A binder for this site on the Falsirhodobacter head-tail adaptor protein has to cope with mixed chemistry. The target's strands present leucines and a tryptophan among charged arginines, and any polar backbone group that gets covered needs a partner to replace water.

Target sequence: MRMNRPLTLETPMDLPDGMGGVRRQWRALGRLWGDVSAGTVREVSGVYRVSVRVRVRAVPEGSASRPMRGQRLRDGTRAFRIRAVTDEGENLICHAEEET

Starting design, an 82-residue helical minibinder: NEKLSLDEAYKLLSKAIYYSDNDMIAKIFLDNADKMPKAIERLSKDEAAFFKFALMIPEEFRGISGPKYEKVIAAAQAKINQ

Backbone model:
Amino acid sequence: MRMNRPLTLETPMDLPDGMGGVRRQWRALGRLWGDVSAGTVREVSGVYRVSVRVRVRAVPEGSASRPMRGQRLRDGTRAFRIRAVTDEGENLICHAEEET
Amino acid sequence: NEKLSLDEAYKLLSKAIYYSDNDMIAKIFLDNADKMPKAIERLSKDEAAFFKFALMIPEEFRGISGPKYEKVIAAAQAKINQ
């Protein structure tokens, strides 16, 4: 199995926007070796969505670079919002949806 | 005076890179900064590229900066360019 595509793991942060509210920003947590597969293309409520599975090498529990639900994987201009993470032996499978 | 030999530092670094363990990569660098240029010479080009990018994550997250960091980034870039 070749996971030779470097991806950036990002976590959402709510930061003050200077006007009494907050703005969602994304902060990089680390780089992961991964393999990106397109799963299913579908339309949901008038929005085009692409489900993908992103296989990454298993990162130790407690590491900041271990992917979690709600985080995002980035491959250049492509971003994948993680909906679930499952174990696959020595790997993790990030079940994600492509954004933008 | 060193906790790890150069060989041990390289082996731990290569393993941390293989498993995408960014926290361990940073720890190995911080604990063994003077050995990192030589350890990096033993990496493959792909490993050196991963290492460089992992250490470029913003300073406030990892607290890594300064002349030793810049020397190590330069060593990784030199490896990439071989």

All structures and binding effects described here were inferred by computation, not observed in experiments. Each round mutated the best design so far, and its mutations were kept only if the prediction improved.

## Round 1: Asp23Leu

Binder Asp23, in helix 2, hydrogen-bonded to the backbone of target Ala64. Replacing it with leucine was predicted to be deleterious. The variant could not be placed reliably on the target, perhaps because a leucine side chain cannot form hydrogen bonds.

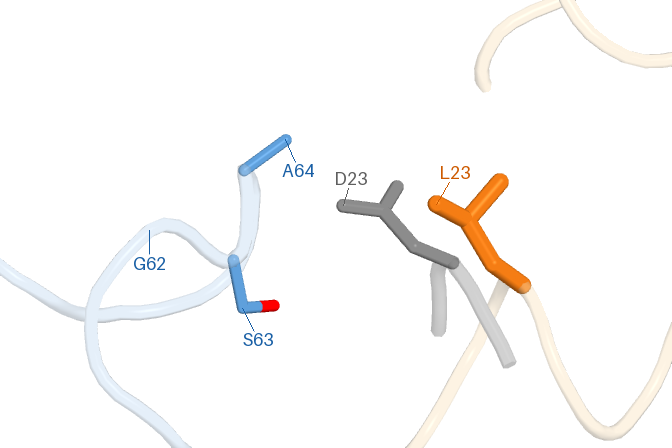
Asp23Leu beside target Ser63 and Ala64, with the old side chain gray, the new one orange and target residues blue. Each close-up shows one of several predicted models, with close polar atoms joined by dashes; the text goes by what most predictions agree on, which may be fewer bonds.

## Round 2: Asp46Glu, Phe50Asn, Phe53Leu, Ile57Tyr

In helix 3, Asp46 grazed target Trp33, Phe50 covered target Arg31, Leu32 and Trp33, Phe53 lay against the same arginine, and Ile57 met target Ala28 and Gly30. Mutating all four gave a poorer predicted binder. Its position was uncertain; disrupted packing was a plausible cause, though no single mutation could be blamed.

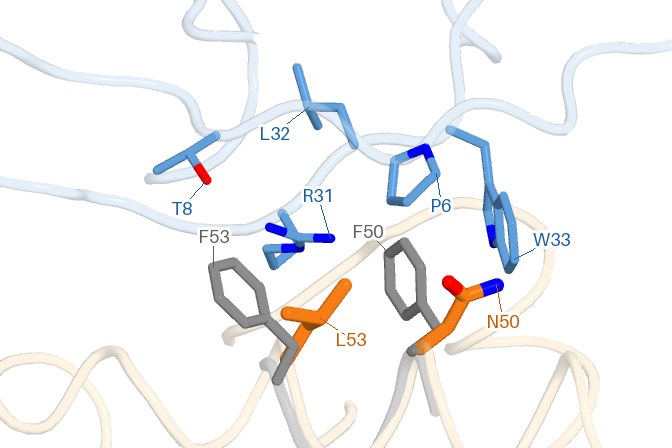
Phe50Asn and Phe53Leu near target Arg31, Leu32 and Trp33, overlaid on the earlier pose.

## Round 3: Ser20Met, Phe53Arg

The binder's loop residue Ser20 touched target Leu32 and hydrogen-bonded with target Trp33 and Ser65, while Phe53 rested on target Arg31. Predicted affinity fell. No dependable complex emerged. Methionine lacks serine's hydroxyl, and the new arginine may have repelled the target's.

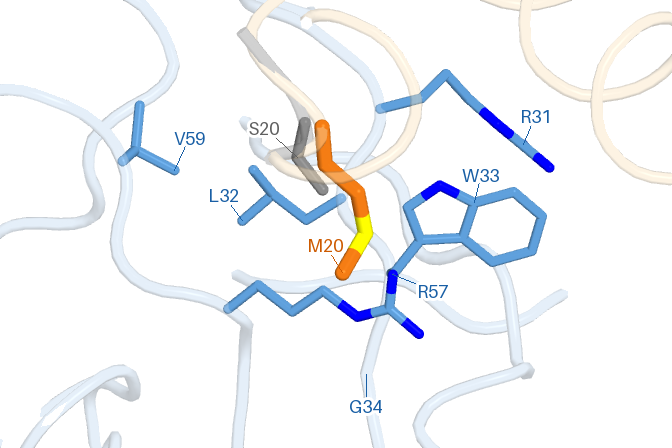
Ser20Met near target Leu32 and Trp33, superimposed on the earlier pose.

## Round 4: Ser20Gly, Asp23Glu, Phe53Glu, Phe61Leu

Ser20, Asp23 and Phe53 had the contacts described above, and Phe61 in helix 3 leaned on target Arg27 and Leu29. The combination was expected to reduce affinity. Without a clear binding mode, the loss of the serine hydroxyl was only one possible explanation.

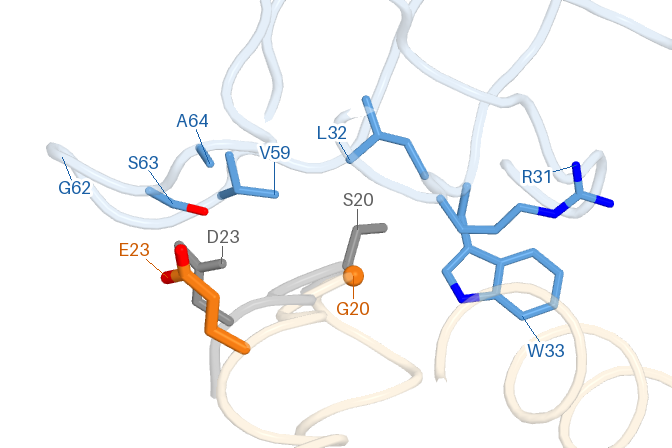
Ser20Gly and Asp23Glu with target Leu32, Trp33, Ser63 and Ala64.

## Round 5: Ile57His

Ile57 sat over target Ala28 and Gly30. Histidine here made a poorer predicted binder, with no trustworthy placement. A flat, polar ring probably suited these small nonpolar residues less than a branched hydrocarbon did.

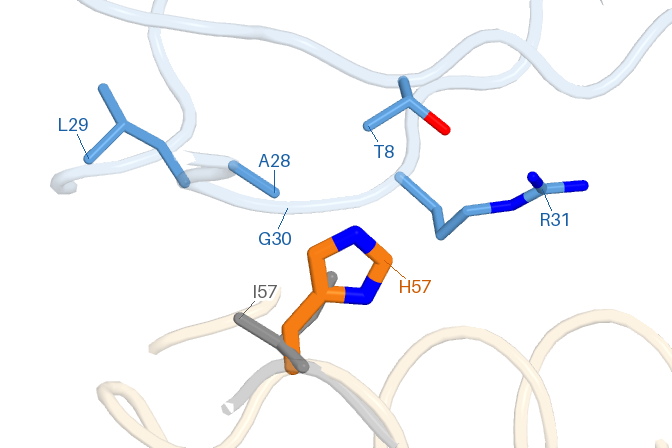
Ile57His near target Ala28 and Gly30, overlaid on the earlier pose.

## Round 6: Asp46Lys, Pro58Gln

Asp46 only brushed target Trp33, and Pro58, also in helix 3, had no lasting target contact. Predicted affinity rose sharply, and this variant replaced the start as the best design so far.

Lys46 lay against target Trp33 and hydrogen-bonded to the backbone of target Asn4, while Gln58 bonded to the backbone of target Leu29. Binder Tyr18 and Asp23 gained hydrogen bonds to target Arg57 and Ser63, respectively, and binder Ser20 lost its bond to target Ser65. Lysine's reach may have helped, as may removing a proline from a helix; this round did not separate them.

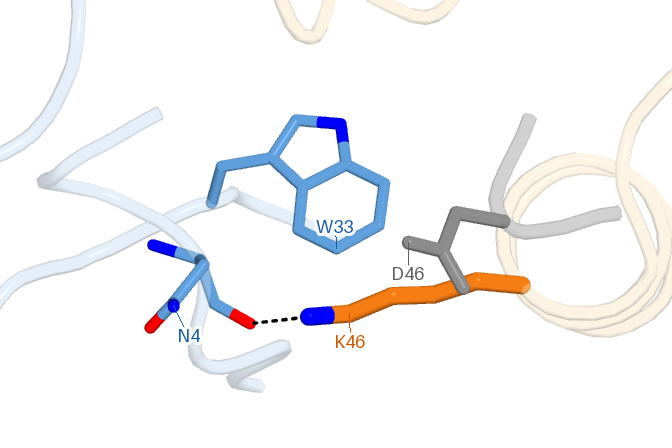
Asp46Lys with target Asn4 and Trp33.

## Round 7: Lys46Met

Methionine replaced the lysine spanning target Trp33 and Asn4. The mutation was predicted to be strongly deleterious, and the binder had no well-defined position. Methionine is also long but cannot donate a side-chain hydrogen bond, suggesting that lysine's charged amine mattered.

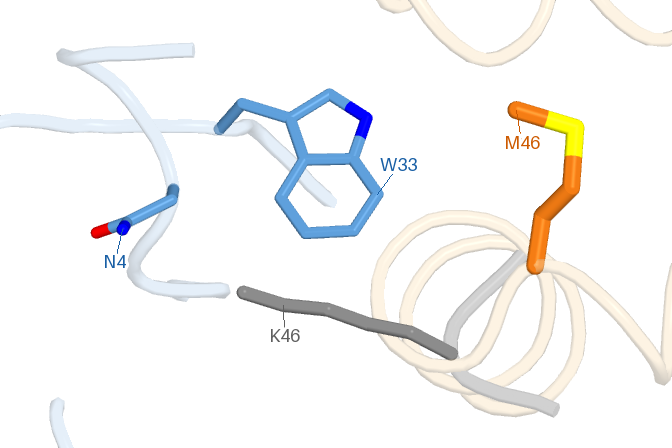
Lys46Met near target Asn4 and Trp33, superimposed on the earlier pose.

## Round 8: Phe61Leu

In the best design so far, Phe61 now rested on target Ala64. With leucine the modelled interface improved, and the mutation was kept. Leu61 settled against target Arg27 and Leu29, although binder Asp23 let go of target Ser63 and binder Gln58 lost its hydrogen bond. The smaller side chain probably fitted the strand better, a benefit not apparent in round 4's combination.

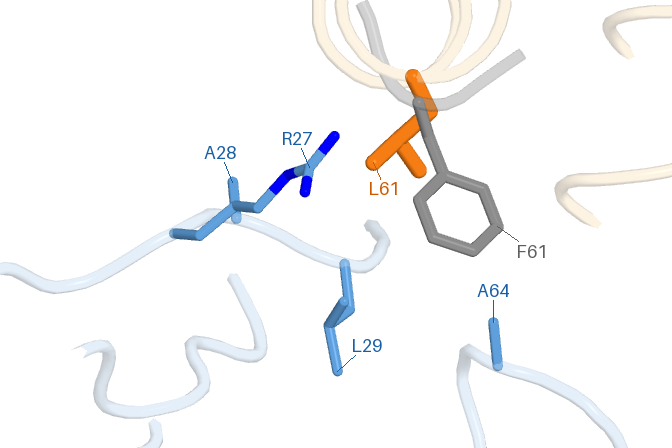
Phe61Leu with target Arg27, Leu29 and Ala64.

## Round 9: Leu61Lys

Leu61, lying on target Arg27 and Leu29, became lysine. Predicted affinity fell steeply. Lys61 only skimmed target Ala28, Leu29 and Ala64, so the likely cost was lost hydrophobic packing, perhaps compounded by a positive charge near the arginine.

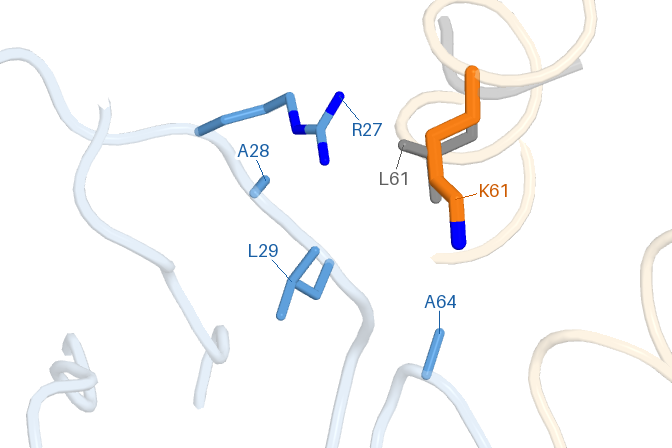
Leu61Lys with target Arg27, Ala28, Leu29 and Ala64.

## Round 10: Ile57Met

Ile57 by now covered target Ala28, Leu29 and Gly30. The methionine variant was a far poorer predicted binder. Met57 kept target Ala28 and Gly30 but exchanged Leu29 for Thr8. Since both side chains are hydrophobic, isoleucine's compact shape may have mattered, though the contacts hardly explained so large an effect.

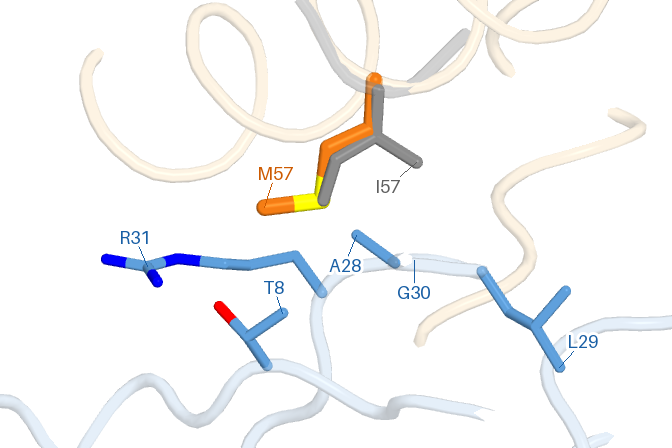
Ile57Met with target Thr8, Ala28, Leu29 and Gly30.

## Round 11: Phe53Glu

Phe53 lay along target Arg31. Glutamate, introduced alone this time, was predicted to be beneficial and was carried forward. Glu53 kept that contact. Its negative charge plausibly complemented the arginine, although the model showed no specific salt bridge.

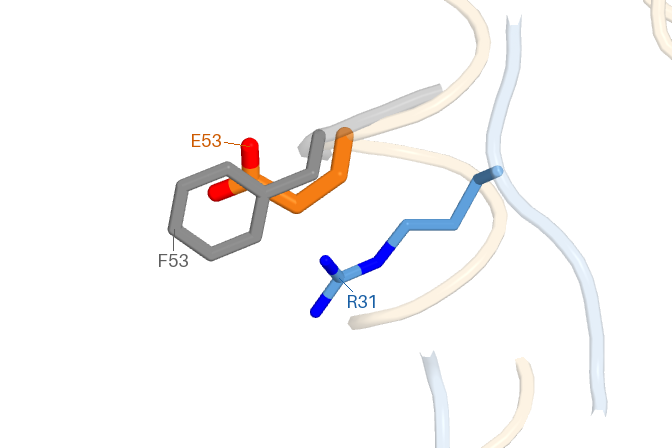
Phe53Glu beside target Arg31.

## Round 12: Tyr19Ile, Asp21His, Glu53Val, Gln58His

Tyr19 in helix 1 leaned on target Arg57, and Glu53 on target Arg31; the loop residue Asp21 grazed target Pro60, and Gln58 target Leu29. Together the mutations were expected to reduce affinity greatly. No reliable arrangement was found. Replacing the partners of both arginines may have contributed.

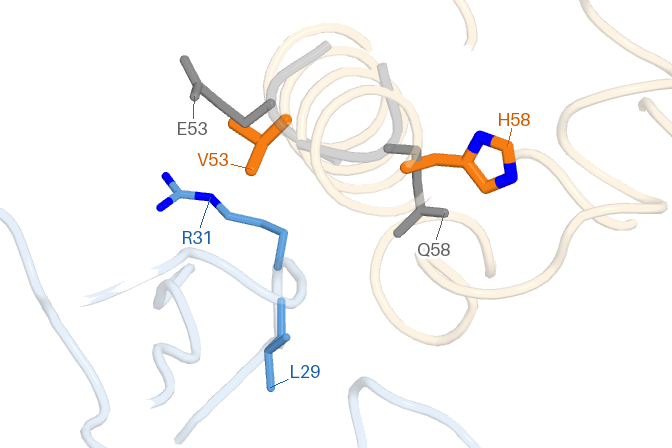
Glu53Val and Gln58His near target Leu29 and Arg31, overlaid on the earlier pose.

## Round 13: Leu6Glu, Leu12Lys, Tyr18Gln, Glu59Ala

Tyr18 in helix 1 touched target Met1 and Arg57, hydrogen-bonding to the latter. Leu6 and Leu12 in the same helix, and Glu59 in helix 3, had no persistent target contacts. The variant was a better predicted binder, so all four mutations stayed. Gln18 merely brushed target Trp33 and Arg57, and the other three remained off the interface, leaving the gain unexplained by contacts.

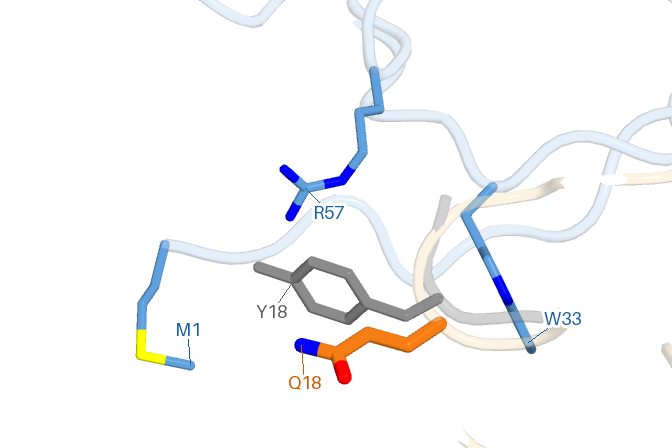
Tyr18Gln with target Met1, Trp33 and Arg57.

## Round 14: Lys46Glu, Ala54Thr, Ile57Asp, Leu61Ala

Along helix 3, Lys46 engaged target Asn4 and Trp33, Ala54 grazed target Arg31, and Ile57 and Leu61 together covered target Arg27 through Gly30. The modelled interface deteriorated badly. Glu46, Thr54 and Asp57 made only glancing contacts, and Ala61 none that lasted. Losing the lysine's hydrogen bond along with the hydrophobic packing was the probable cause.

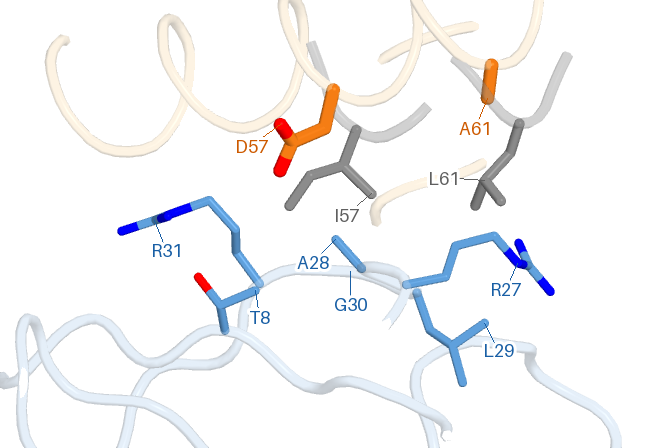
Ile57Asp and Leu61Ala with target Arg27 through Arg31.

## Round 15: Asp23Glu, Phe50Met

Asp23 was again hydrogen-bonded to target Ser63, and Phe50 covered target Arg31, Leu32 and Trp33. The pair was predicted to be deleterious. Yet Met50 kept the same neighbors, and Glu23 bonded to target Ser63 and Ser65 and to the target backbone at Ala64 and Ser65. The contacts did not account for the decline; the added bonds may have gained little over water, or methionine may have fitted less snugly than the ring.

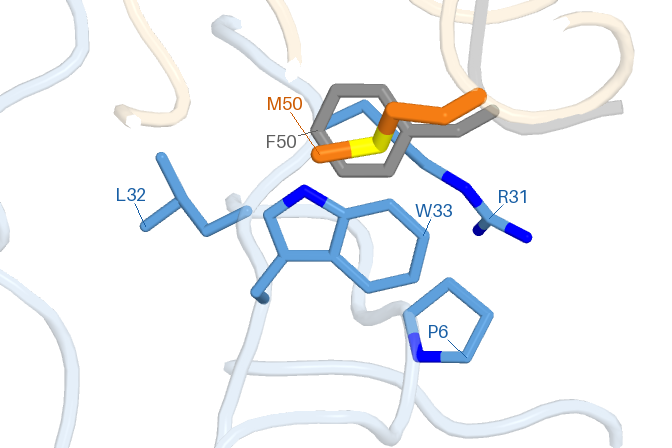
Phe50Met with target Arg31, Leu32 and Trp33.

## Round 16: Tyr19Gln, Phe50Asn, Ile57Arg, Gln58Leu

Tyr19 rested on target Arg57, Phe50 and Ile57 lined the target strand from Ala28 to Trp33, and Gln58 skimmed target Leu29. Predicted affinity fell sharply, and the complex could not be modelled with confidence. Polar side chains at the three packing positions were a likely, though unisolated, cause.

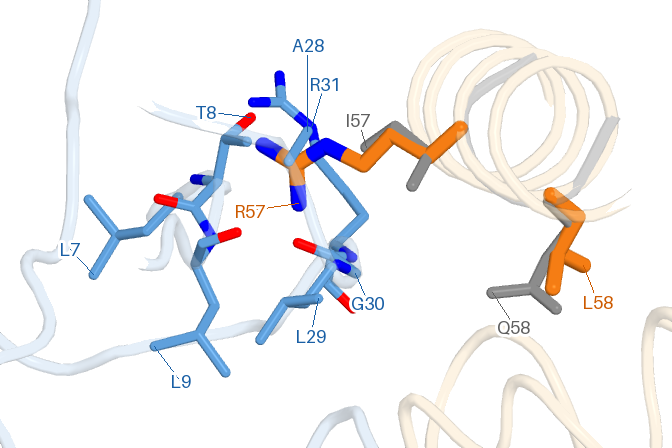
Ile57Arg and Gln58Leu near target Ala28, Leu29 and Gly30, superimposed on the earlier pose.

## The best design and the target's preferences

The round 13 variant ranked highest and was a far better predicted binder than the start. It carried Leu6Glu, Leu12Lys, Tyr18Gln, Asp46Lys, Phe53Glu, Pro58Gln, Glu59Ala and Phe61Leu.

Final sequence: NEKLSEDEAYKKLSKAIQYSDNDMIAKIFLDNADKMPKAIERLSKKEAAFFKEALMIQAELRGISGPKYEKVIAAAQAKINQ

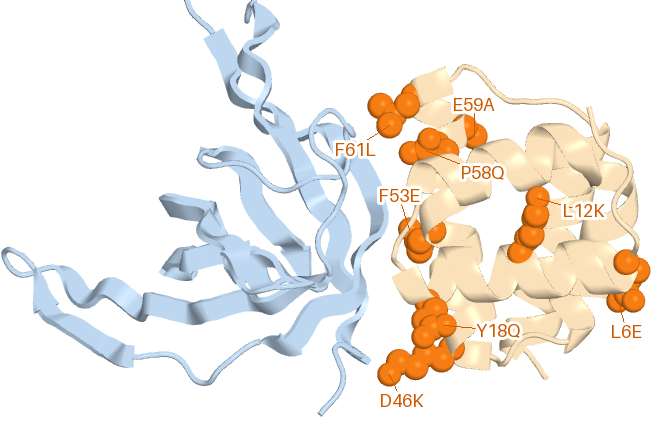
The final complex, with the target pale blue, the binder pale orange and side chains that differ from the start as orange spheres.

In this model, binder Ile17 and Ser20 hydrogen-bonded to target Trp33, binder Asn22 to the backbone of target Arg31, and binder Asp23 to target Ser63, while binder Tyr19 rested on target Arg57. Of these positions only 23 was mutated alone, and aspartate was favored over leucine.

The clearest preferences lay along helix 3. The predictions favored lysine at binder position 46 to reach target Asn4 and Trp33, glutamate at 53 beside target Arg31, and branched hydrophobic side chains, isoleucine at 57 and leucine at 61, over target Arg27 through Gly30. They also supported keeping binder Phe50, though only through combined mutations. They disfavored removing the amine at 46, placing polar or charged residues at 57 or 61, and treating methionine as a substitute for isoleucine at 57.